# Learning What a Carrier Domain Wants from a Nanobody, One Substitution at a Time

Target, a carrier domain-containing protein from Actinomycetes: MDGAKVLSETTPDATAGRDITREVIRSVAAMTRRRPEDITGATRFHQDLDFDSTNVLELLMRLEADLDIEFDPDTFGTSAFETVDSLAAHVRTVFGA

Starting nanobody, the first template, numbered sequentially along the chain: EVQLVESGGGLVQPGGSLRLSCTTSTSLSKFFLTGWYRQAPGKQRELVASILAESYADYADSMKGRFTISRDNARNTVFLEMNNLTTEDTAVYYCNAMTIGRKRGRRDYWGQGTQVTVSS

Co-folded model of the target and the binder:
């Protein structure tokens, strides 16, 4: 039985096709001092995390810095701030992945 | 230069309602966060309500259920609907708008304020 290591599968190059959901989760975890595994794509910013608008703004600022992008408020849809997944979907459109 | 102009303030009786407006001289859609603050005599300025983009709103606890923030980017206007007013709501109300950007940084813009007076 070939003992191929799984470690090589955990570090894909994410420059163009970056795992945006993971980046959002990492930032939320840091902001809330939660473990990343306690946050999922379905996590809701208002109902689950009790984020106010200032918290969401801070999250956007973290993502701009971490992903080297600049958000345009004109491009946000009304549902972009419902869940981790909805924000990640929007970020993918900005990031060009 | 970005200018914010508040209107809709005035004198109202307890239990009454007012609608404040804040009109921006540039496109409102350029601002991530817009909101309303107030300052009563002898008190610190406090948050009343804020809204991110057009949909993510939050309120100070004492305003929940009585006040509603909304924004209309097409009209370059942020609104505050105030209901069931009491004398404790007497204050100067200020509109605030904020941009962000990696290179631009965060910039705050403030209106000159509009007086709301709740009195018999």
């Amino acid at each position: 039985m070939d003992g191929a290591k799984v470690l090589s599968e955990t570090t894909p190059d994410a420059t163009a096709g970056r795992d945006i959901t993971r980046e959002v989760i990492r930032s939320v975890a840091a902001m809330t001092r939660r473990r990343p595994e306690d946050i999922t794509g379905a996590t809701r910013f208002h109902q689950d995390l009790d984020f106010d608008s200032t918290n969401v703004l801070e999250l956007l600022m973290r993502l701009e810095a971490d992903l080297d992008i600049e958000f345009d408020p004109d491009t946000f849809g009304t549902s972009a701030f419902e869940t981790v997944d909805s924000l990640a979907a929007h970020v993918r459109t900005v990031f060009g992945a | 230069e970005v200018q914010l102009v508040e209107s809709g303030g005035g004198l109202v009786q307890p239990g009454g309602s007012l609608r404040l407006s804040c009109t921006t001289s540039t496109s409102l859609s350029k601002f991530f966060l817009t909101g309303w603050y107030r300052q009563a005599p002898g008190k610190q300025r406090e948050l009343v309500a804020s809204i991110l983009a057009e949909s993510y709103a939050d309120y100070a606890d004492s305003m929940k259920g009585r006040f509603t923030i909304s924004r209309d980017n097409a009209r370059n206007t942020v609104f505050l609907e105030m209901n069931n007013l009491t004398t404790e709501d007497t204050a100067v109300y200020y509109c605030n708008a904020m941009t962000i950007g990696r290179k631009r940084g965060r910039r705050d813009y403030w209106g000159q304020g509009t007086q709301v007076t709740v009195s018999s």

Every structure and every binding outcome described here is a computed prediction, not a laboratory result.

## 1. E54D

Residue 54 of the nanobody lies in CDR2. In the template, E54 makes no lasting contact with the target. The substitution keeps the negative charge and shortens the side chain.

The design scores level with the template, which stays as it is. D54 makes no lasting contact either, so a change of length here probably has little to act on.

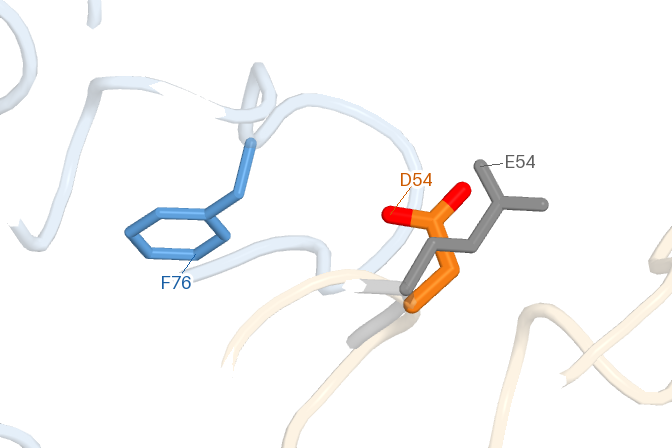
Close-up of E54D, with the old side chain in gray, the new one in orange and the target's F76 in blue. Each close-up shows one of several predicted models, with close polar atoms joined by dashes; some don't hold up in repeat predictions, and the text doesn't count them.

## 2. D58R

D58, also in CDR2, packs against the target's D52 and S53. Its side chain hydrogen-bonds to S53, both to the side chain and to the backbone, even though its negative charge sits close to that of D52. Arginine reverses the charge.

The design is predicted to bind worse, and the template is kept. R58 does form a salt bridge with D52, but every contact with S53 is gone, and S55 of the nanobody no longer packs on T78. The lost fit against S53 may outweigh the new charge pairing.

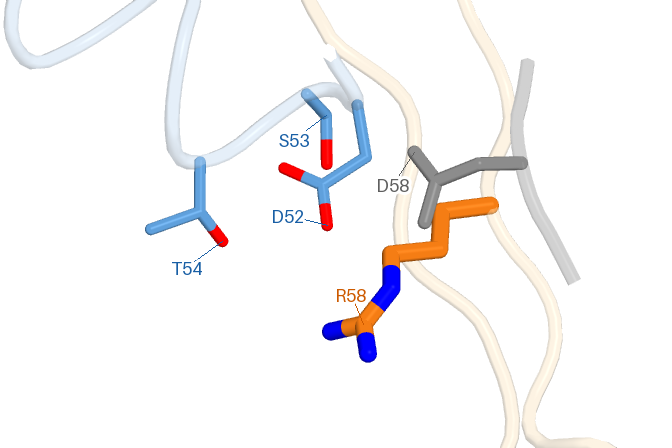
Close-up of D58R beside the target's D52, S53 and T54.

## 3. Y56R

Y56, in CDR2, touches a broad patch of the target: F45, H46, F51, D52, S53, V56 and F81. It also hydrogen-bonds to the backbone of H46 and F51. Arginine is long too, but charged and not aromatic.

The calculation finds no real difference, so the template does not change. R56 packs only on H46, yet it hydrogen-bonds to that residue and to the backbone of F51 and D52. Nearby, M98 gains contact with L57 and I100 with L60, while S50 loses its hydrogen bond to S53. The new polar contacts may make up for the lost aromatic packing.

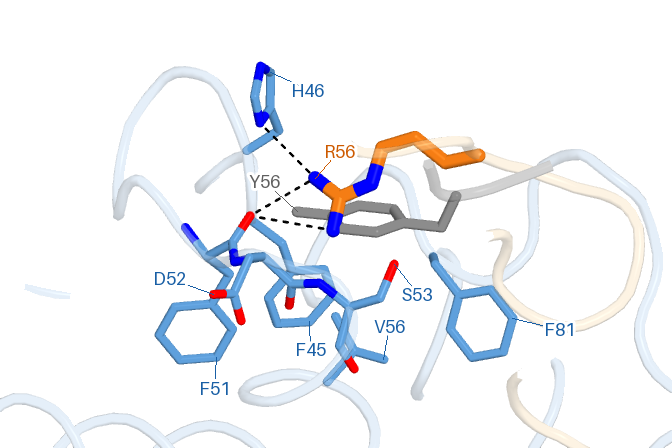
Close-up of Y56R among the target's F45, H46, F51, D52, S53, V56 and F81.

## 4. S50N

S50 sits at the start of CDR2 and hydrogen-bonds to the target's S53. Asparagine is larger and still polar.

This design scores above the template and replaces it, so N50 is carried forward. The contacts do not explain the gain: the hydrogen bond to S53 disappears, and N50 only grazes S53 and T54.

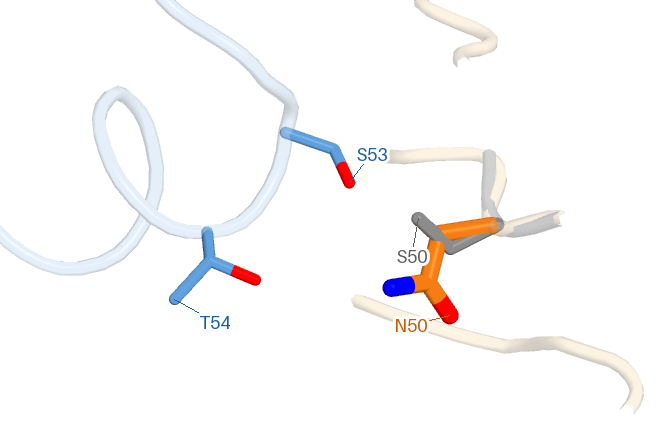
Close-up of S50N near the target's S53 and T54.

## 5. E54D

The same substitution is now tried beside N50. E54 still has no lasting contact with the target.

Again the design ranks about even with the template, which stands. D54 makes only a fleeting contact with F76, in keeping with a position that matters little to the predicted interface.

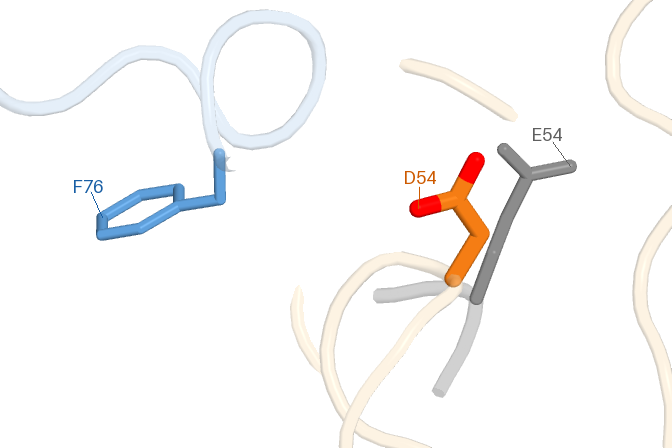
Close-up of E54D on the N50 template, with the target's F76.

## 6. Y56G

In the current template, Y56 packs on H46, F51, D52, S53, V56 and F81, and hydrogen-bonds to the backbone of H46 and F51. Glycine removes the side chain altogether.

The substitution is predicted to impair binding, and the template holds. G56 does no more than brush S53. With no side chain, it cannot replace either the packing or the hydrogen bonds of tyrosine, which probably accounts for the drop.

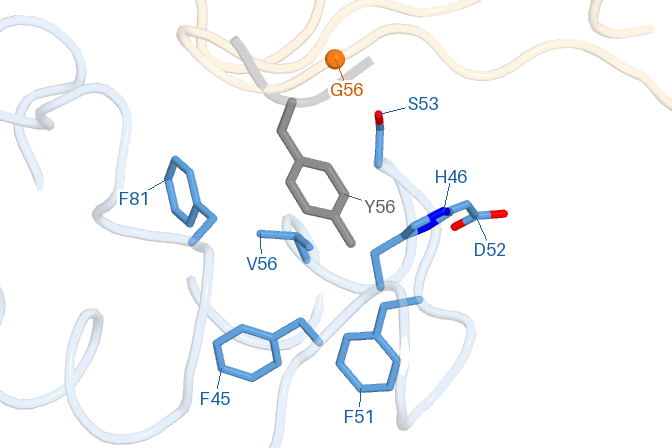
Close-up of Y56G among the target's F45, H46, F51, D52, S53, V56 and F81.

## 7. L33D

L33, in CDR1, packs on L57, a hydrophobic residue in one of the target's helices. Aspartate is smaller and brings a negative charge.

The design is far less likely to bind, by the model, and the template is retained. The position of D33 is itself uncertain in the prediction, so its contacts cannot be read. A charge placed where leucine met a hydrophobic neighbor is the likely problem.

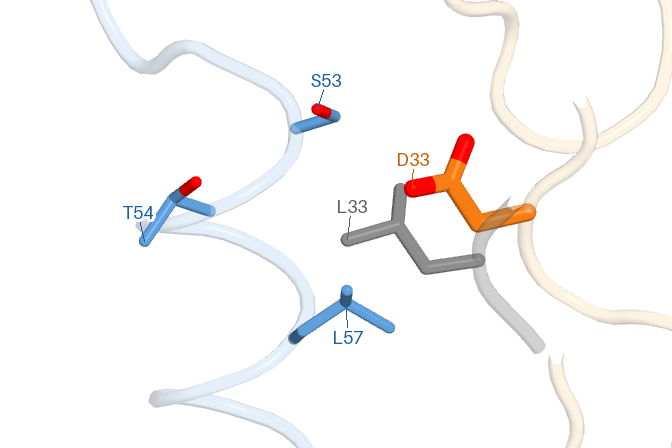
Close-up of L33D near the target's S53, T54 and L57.

## 8. L52F

L52, in CDR2, packs on the target's V56, L57 and F81. Phenylalanine is also hydrophobic, but bulkier and aromatic.

The calculation disfavors this design, and L52 stays in the template. F52 keeps V56 and F81 but trades L57 for L60. I100 picks up contacts with L60 and E64, while Y56 loses its hydrogen bond to the backbone of H46. The larger ring may not fit the space that leucine fills.

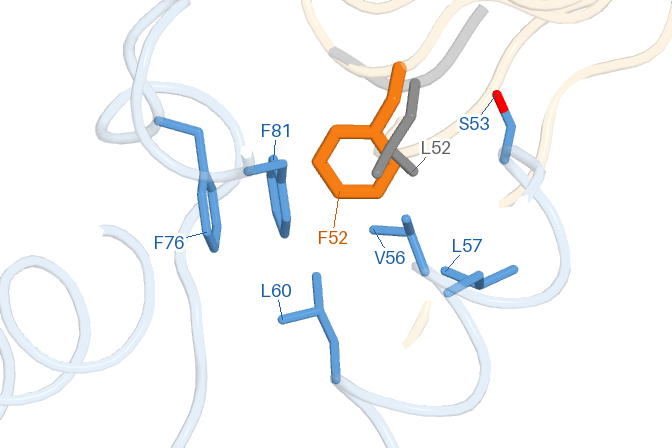
Close-up of L52F among the target's S53, V56, L57, L60, F76 and F81.

## 9. F32H

F32, in CDR1, packs on a largely hydrophobic group: L57, L60, F71, P73 and F76. Histidine is still aromatic, but smaller and polar.

The substitution is predicted to improve binding, and H32 joins N50 in the template. H32 packs on fewer residues, L57 and P73, but hydrogen-bonds to the backbone of F71. Elsewhere, A53 now packs on F76, S55 hydrogen-bonds to the backbone of T78, and R102 packs on E70. A side chain that is both aromatic and polar may suit this mixed site better.

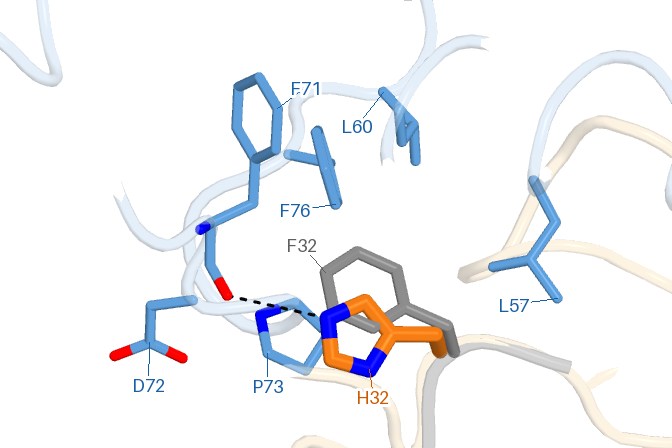
Close-up of F32H among the target's L57, L60, F71, D72, P73 and F76.

## 10. L52R

L52 still packs on V56, L57 and F81. Arginine puts a long, positively charged side chain in its place.

The design scores below the template, which is unchanged. R52 leaves all three of those residues, packing instead on S53, F76 and G77 and hydrogen-bonding to S53 and to the backbone of F76. S55 loses its contacts with T78, and A53 its contact with F76. New hydrogen bonds seem not to repay the lost hydrophobic packing.

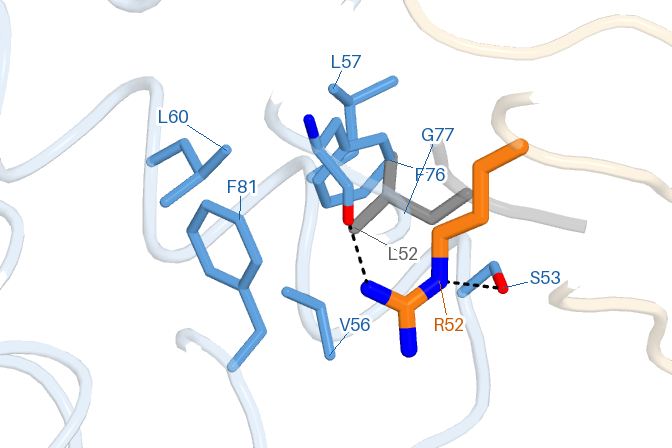
Close-up of L52R among the target's S53, V56, L57, L60, F76, G77 and F81.

## 11. K30R

K30, in CDR1, forms a salt bridge with the target's D74 in the current template. Arginine keeps the positive charge on a larger side chain.

The model sees the two as about equal, and K30 remains. R30 gives up the salt bridge and makes just a passing contact with P73. That bridge therefore seems to contribute little to the predicted binding.

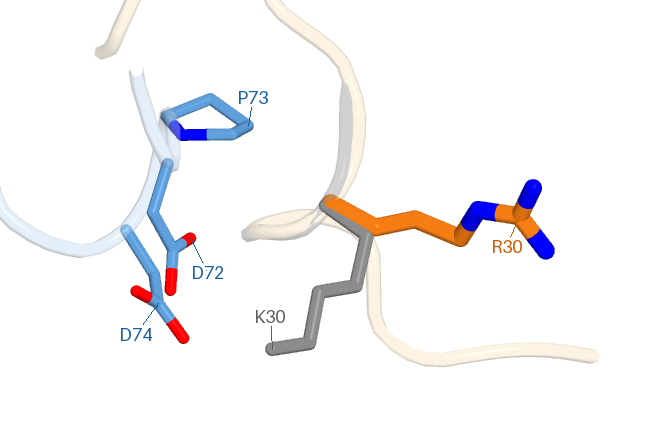
Close-up of K30R near the target's D72, P73 and D74.

## 12. G101K

G101, in CDR3, makes only slight contact with the target's E64 and E70. Lysine adds a long, positively charged side chain close to these two acids.

The outcome is a near tie, so the template keeps its glycine. K101 does form a salt bridge with E70. At the same time H32 loses its hydrogen bond to the backbone of F71, L33 its packing on L57, and R102 its packing on E70. These losses may cancel the gain in charge pairing.

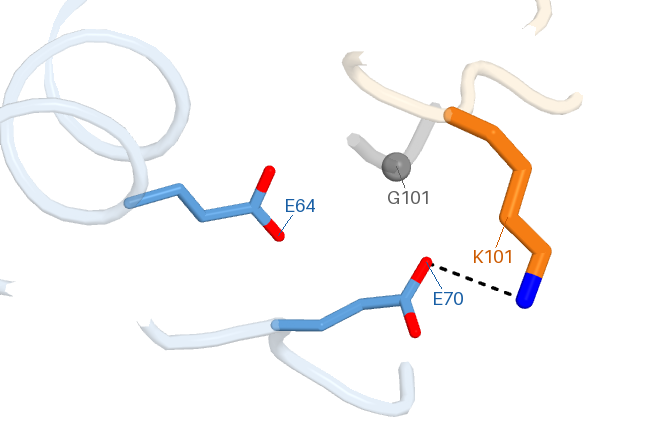
Close-up of G101K near the target's E64 and E70.

## 13. D58E

D58 still packs on D52 and S53 and hydrogen-bonds to S53's side chain and backbone. Glutamate has the same charge on a longer side chain.

The design is predicted to bind far worse, and D58 stays. E58 keeps both hydrogen bonds and remains close to the like charge of D52, but no longer packs on S53. Y56 also loses its hydrogen bond to the backbone of H46 and its packing on V56. The extra length may spoil a close fit, though the contacts do not fully explain so large a fall.

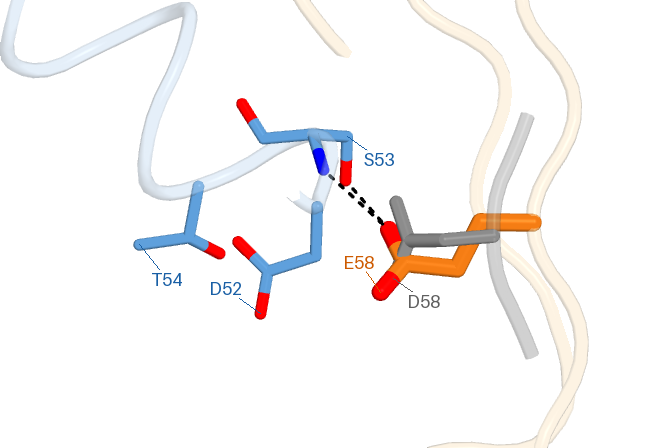
Close-up of D58E beside the target's D52, S53 and T54.

## 14. Y56S

Y56 packs here on F45, H46, D52, S53, V56 and F81, with hydrogen bonds to the backbone of H46 and F51. Serine keeps a hydroxyl group but loses the aromatic ring.

Binding is predicted to be worse, and the template is not replaced. S56 holds no lasting contact with the target, although L33 gains packing on S53. Serine is probably too small to reach what tyrosine touches.

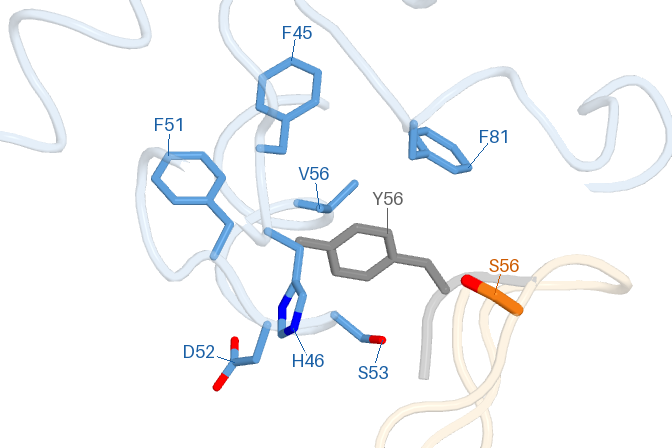
Close-up of Y56S among the target's F45, H46, F51, D52, S53, V56 and F81.

## 15. M98I

M98, in CDR3, packs on the target's L57. Isoleucine is another hydrophobic residue, with a branched side chain.

The calculation favors this design, which becomes the template with N50, H32 and I98. I98 packs on L57 just as methionine did, so the listed contacts give no reason for the improvement.

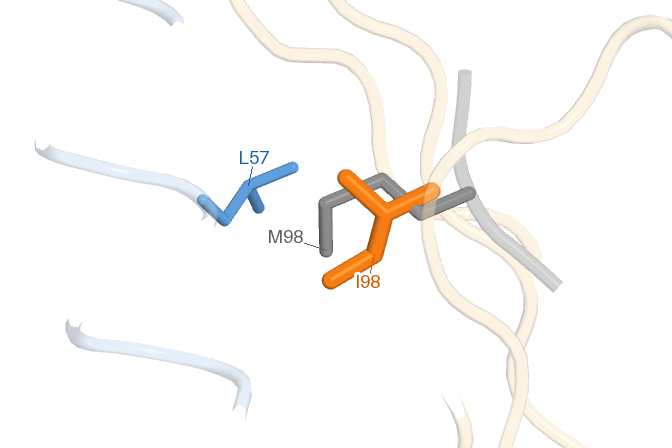
Close-up of M98I against the target's L57.

## 16. L52Y

L52 packs, as before, on V56, L57 and F81. Tyrosine is large and aromatic, and carries a hydroxyl group.

The design is less likely to bind, by the model, and leucine is kept. Y52 packs on V56, L60, F76 and F81, but not on L57. H32 loses its hydrogen bond to the backbone of F71, A53 its contact with F76, and Y56 its contact with F45. As with phenylalanine, excess size is a plausible cause.

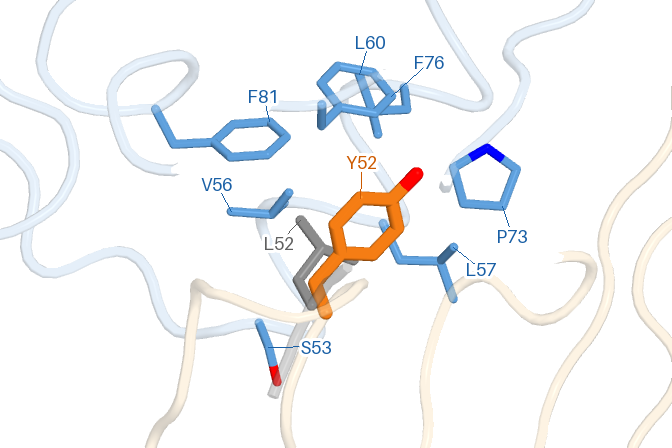
Close-up of L52Y among the target's S53, V56, L57, L60, P73, F76 and F81.

## 17. D58N

D58 keeps its packing on D52 and S53 and its hydrogen bonds to S53. Asparagine is close to it in size but has no charge, which removes the like charge near D52.

The substitution scores below the template, so D58 remains. N58 packs on D52 alone. N50 now hydrogen-bonds to S53, as does the backbone of Y56, and L52 reaches L60. These gains apparently do not replace aspartate's own contacts with S53.

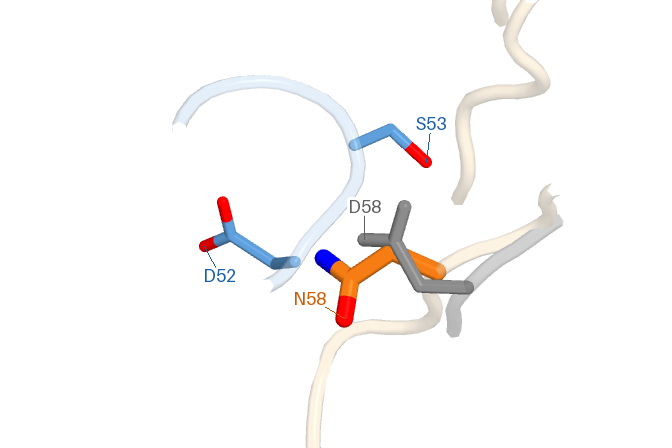
Close-up of D58N beside the target's D52 and S53.

## The best design

The best design carries three substitutions, S50N, F32H and M98I, and is predicted to bind far better than the starting nanobody: EVQLVESGGGLVQPGGSLRLSCTTSTSLSKFHLTGWYRQAPGKQRELVANILAESYADYADSMKGRFTISRDNARNTVFLEMNNLTTEDTAVYYCNAITIGRKRGRRDYWGQGTQVTVSS

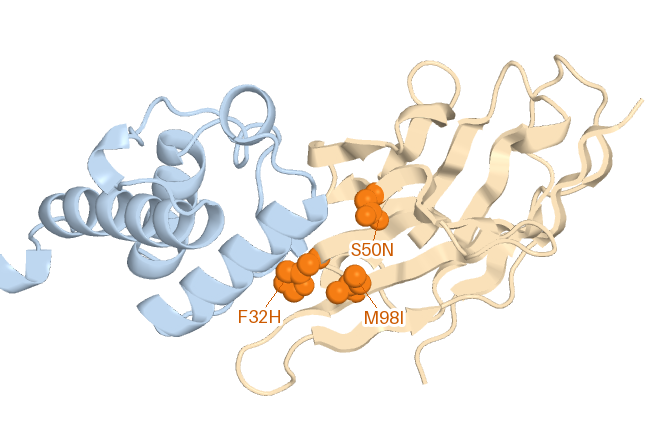
The whole final complex, with the target in pale blue, the nanobody in pale orange and the side chains that differ from the start as orange spheres.

## What this target wants from a binder

The predictions favor a hydrophobic core around the target's L57, served by L33, L52, I98 and I100 of the nanobody. Position 52 wants leucine: phenylalanine, tyrosine and arginine all lose contact with L57 and score worse. At position 33, a negative charge is strongly disfavored. Isoleucine is preferred to methionine at position 98, for reasons the contacts do not show.

Around this core, the predictions favor particular polar groups. Position 58 wants aspartate, despite the nearby D52. Arginine, asparagine and glutamate all lose its packing on S53, and glutamate fares worst. Position 56 wants a side chain with reach: tyrosine and arginine score alike, while glycine and serine fall short. Histidine is favored over phenylalanine at position 32, and asparagine over serine at position 50, the latter without a clear explanation.

Added charge is no sure gain. New salt bridges at positions 58 and 101 bring no predicted benefit, and losing one at position 30 costs little. Position 54 tolerates either acid. R102, with its salt bridge to D68, and I100 look important in the modelled interface, but neither was varied, so their value remains an inference.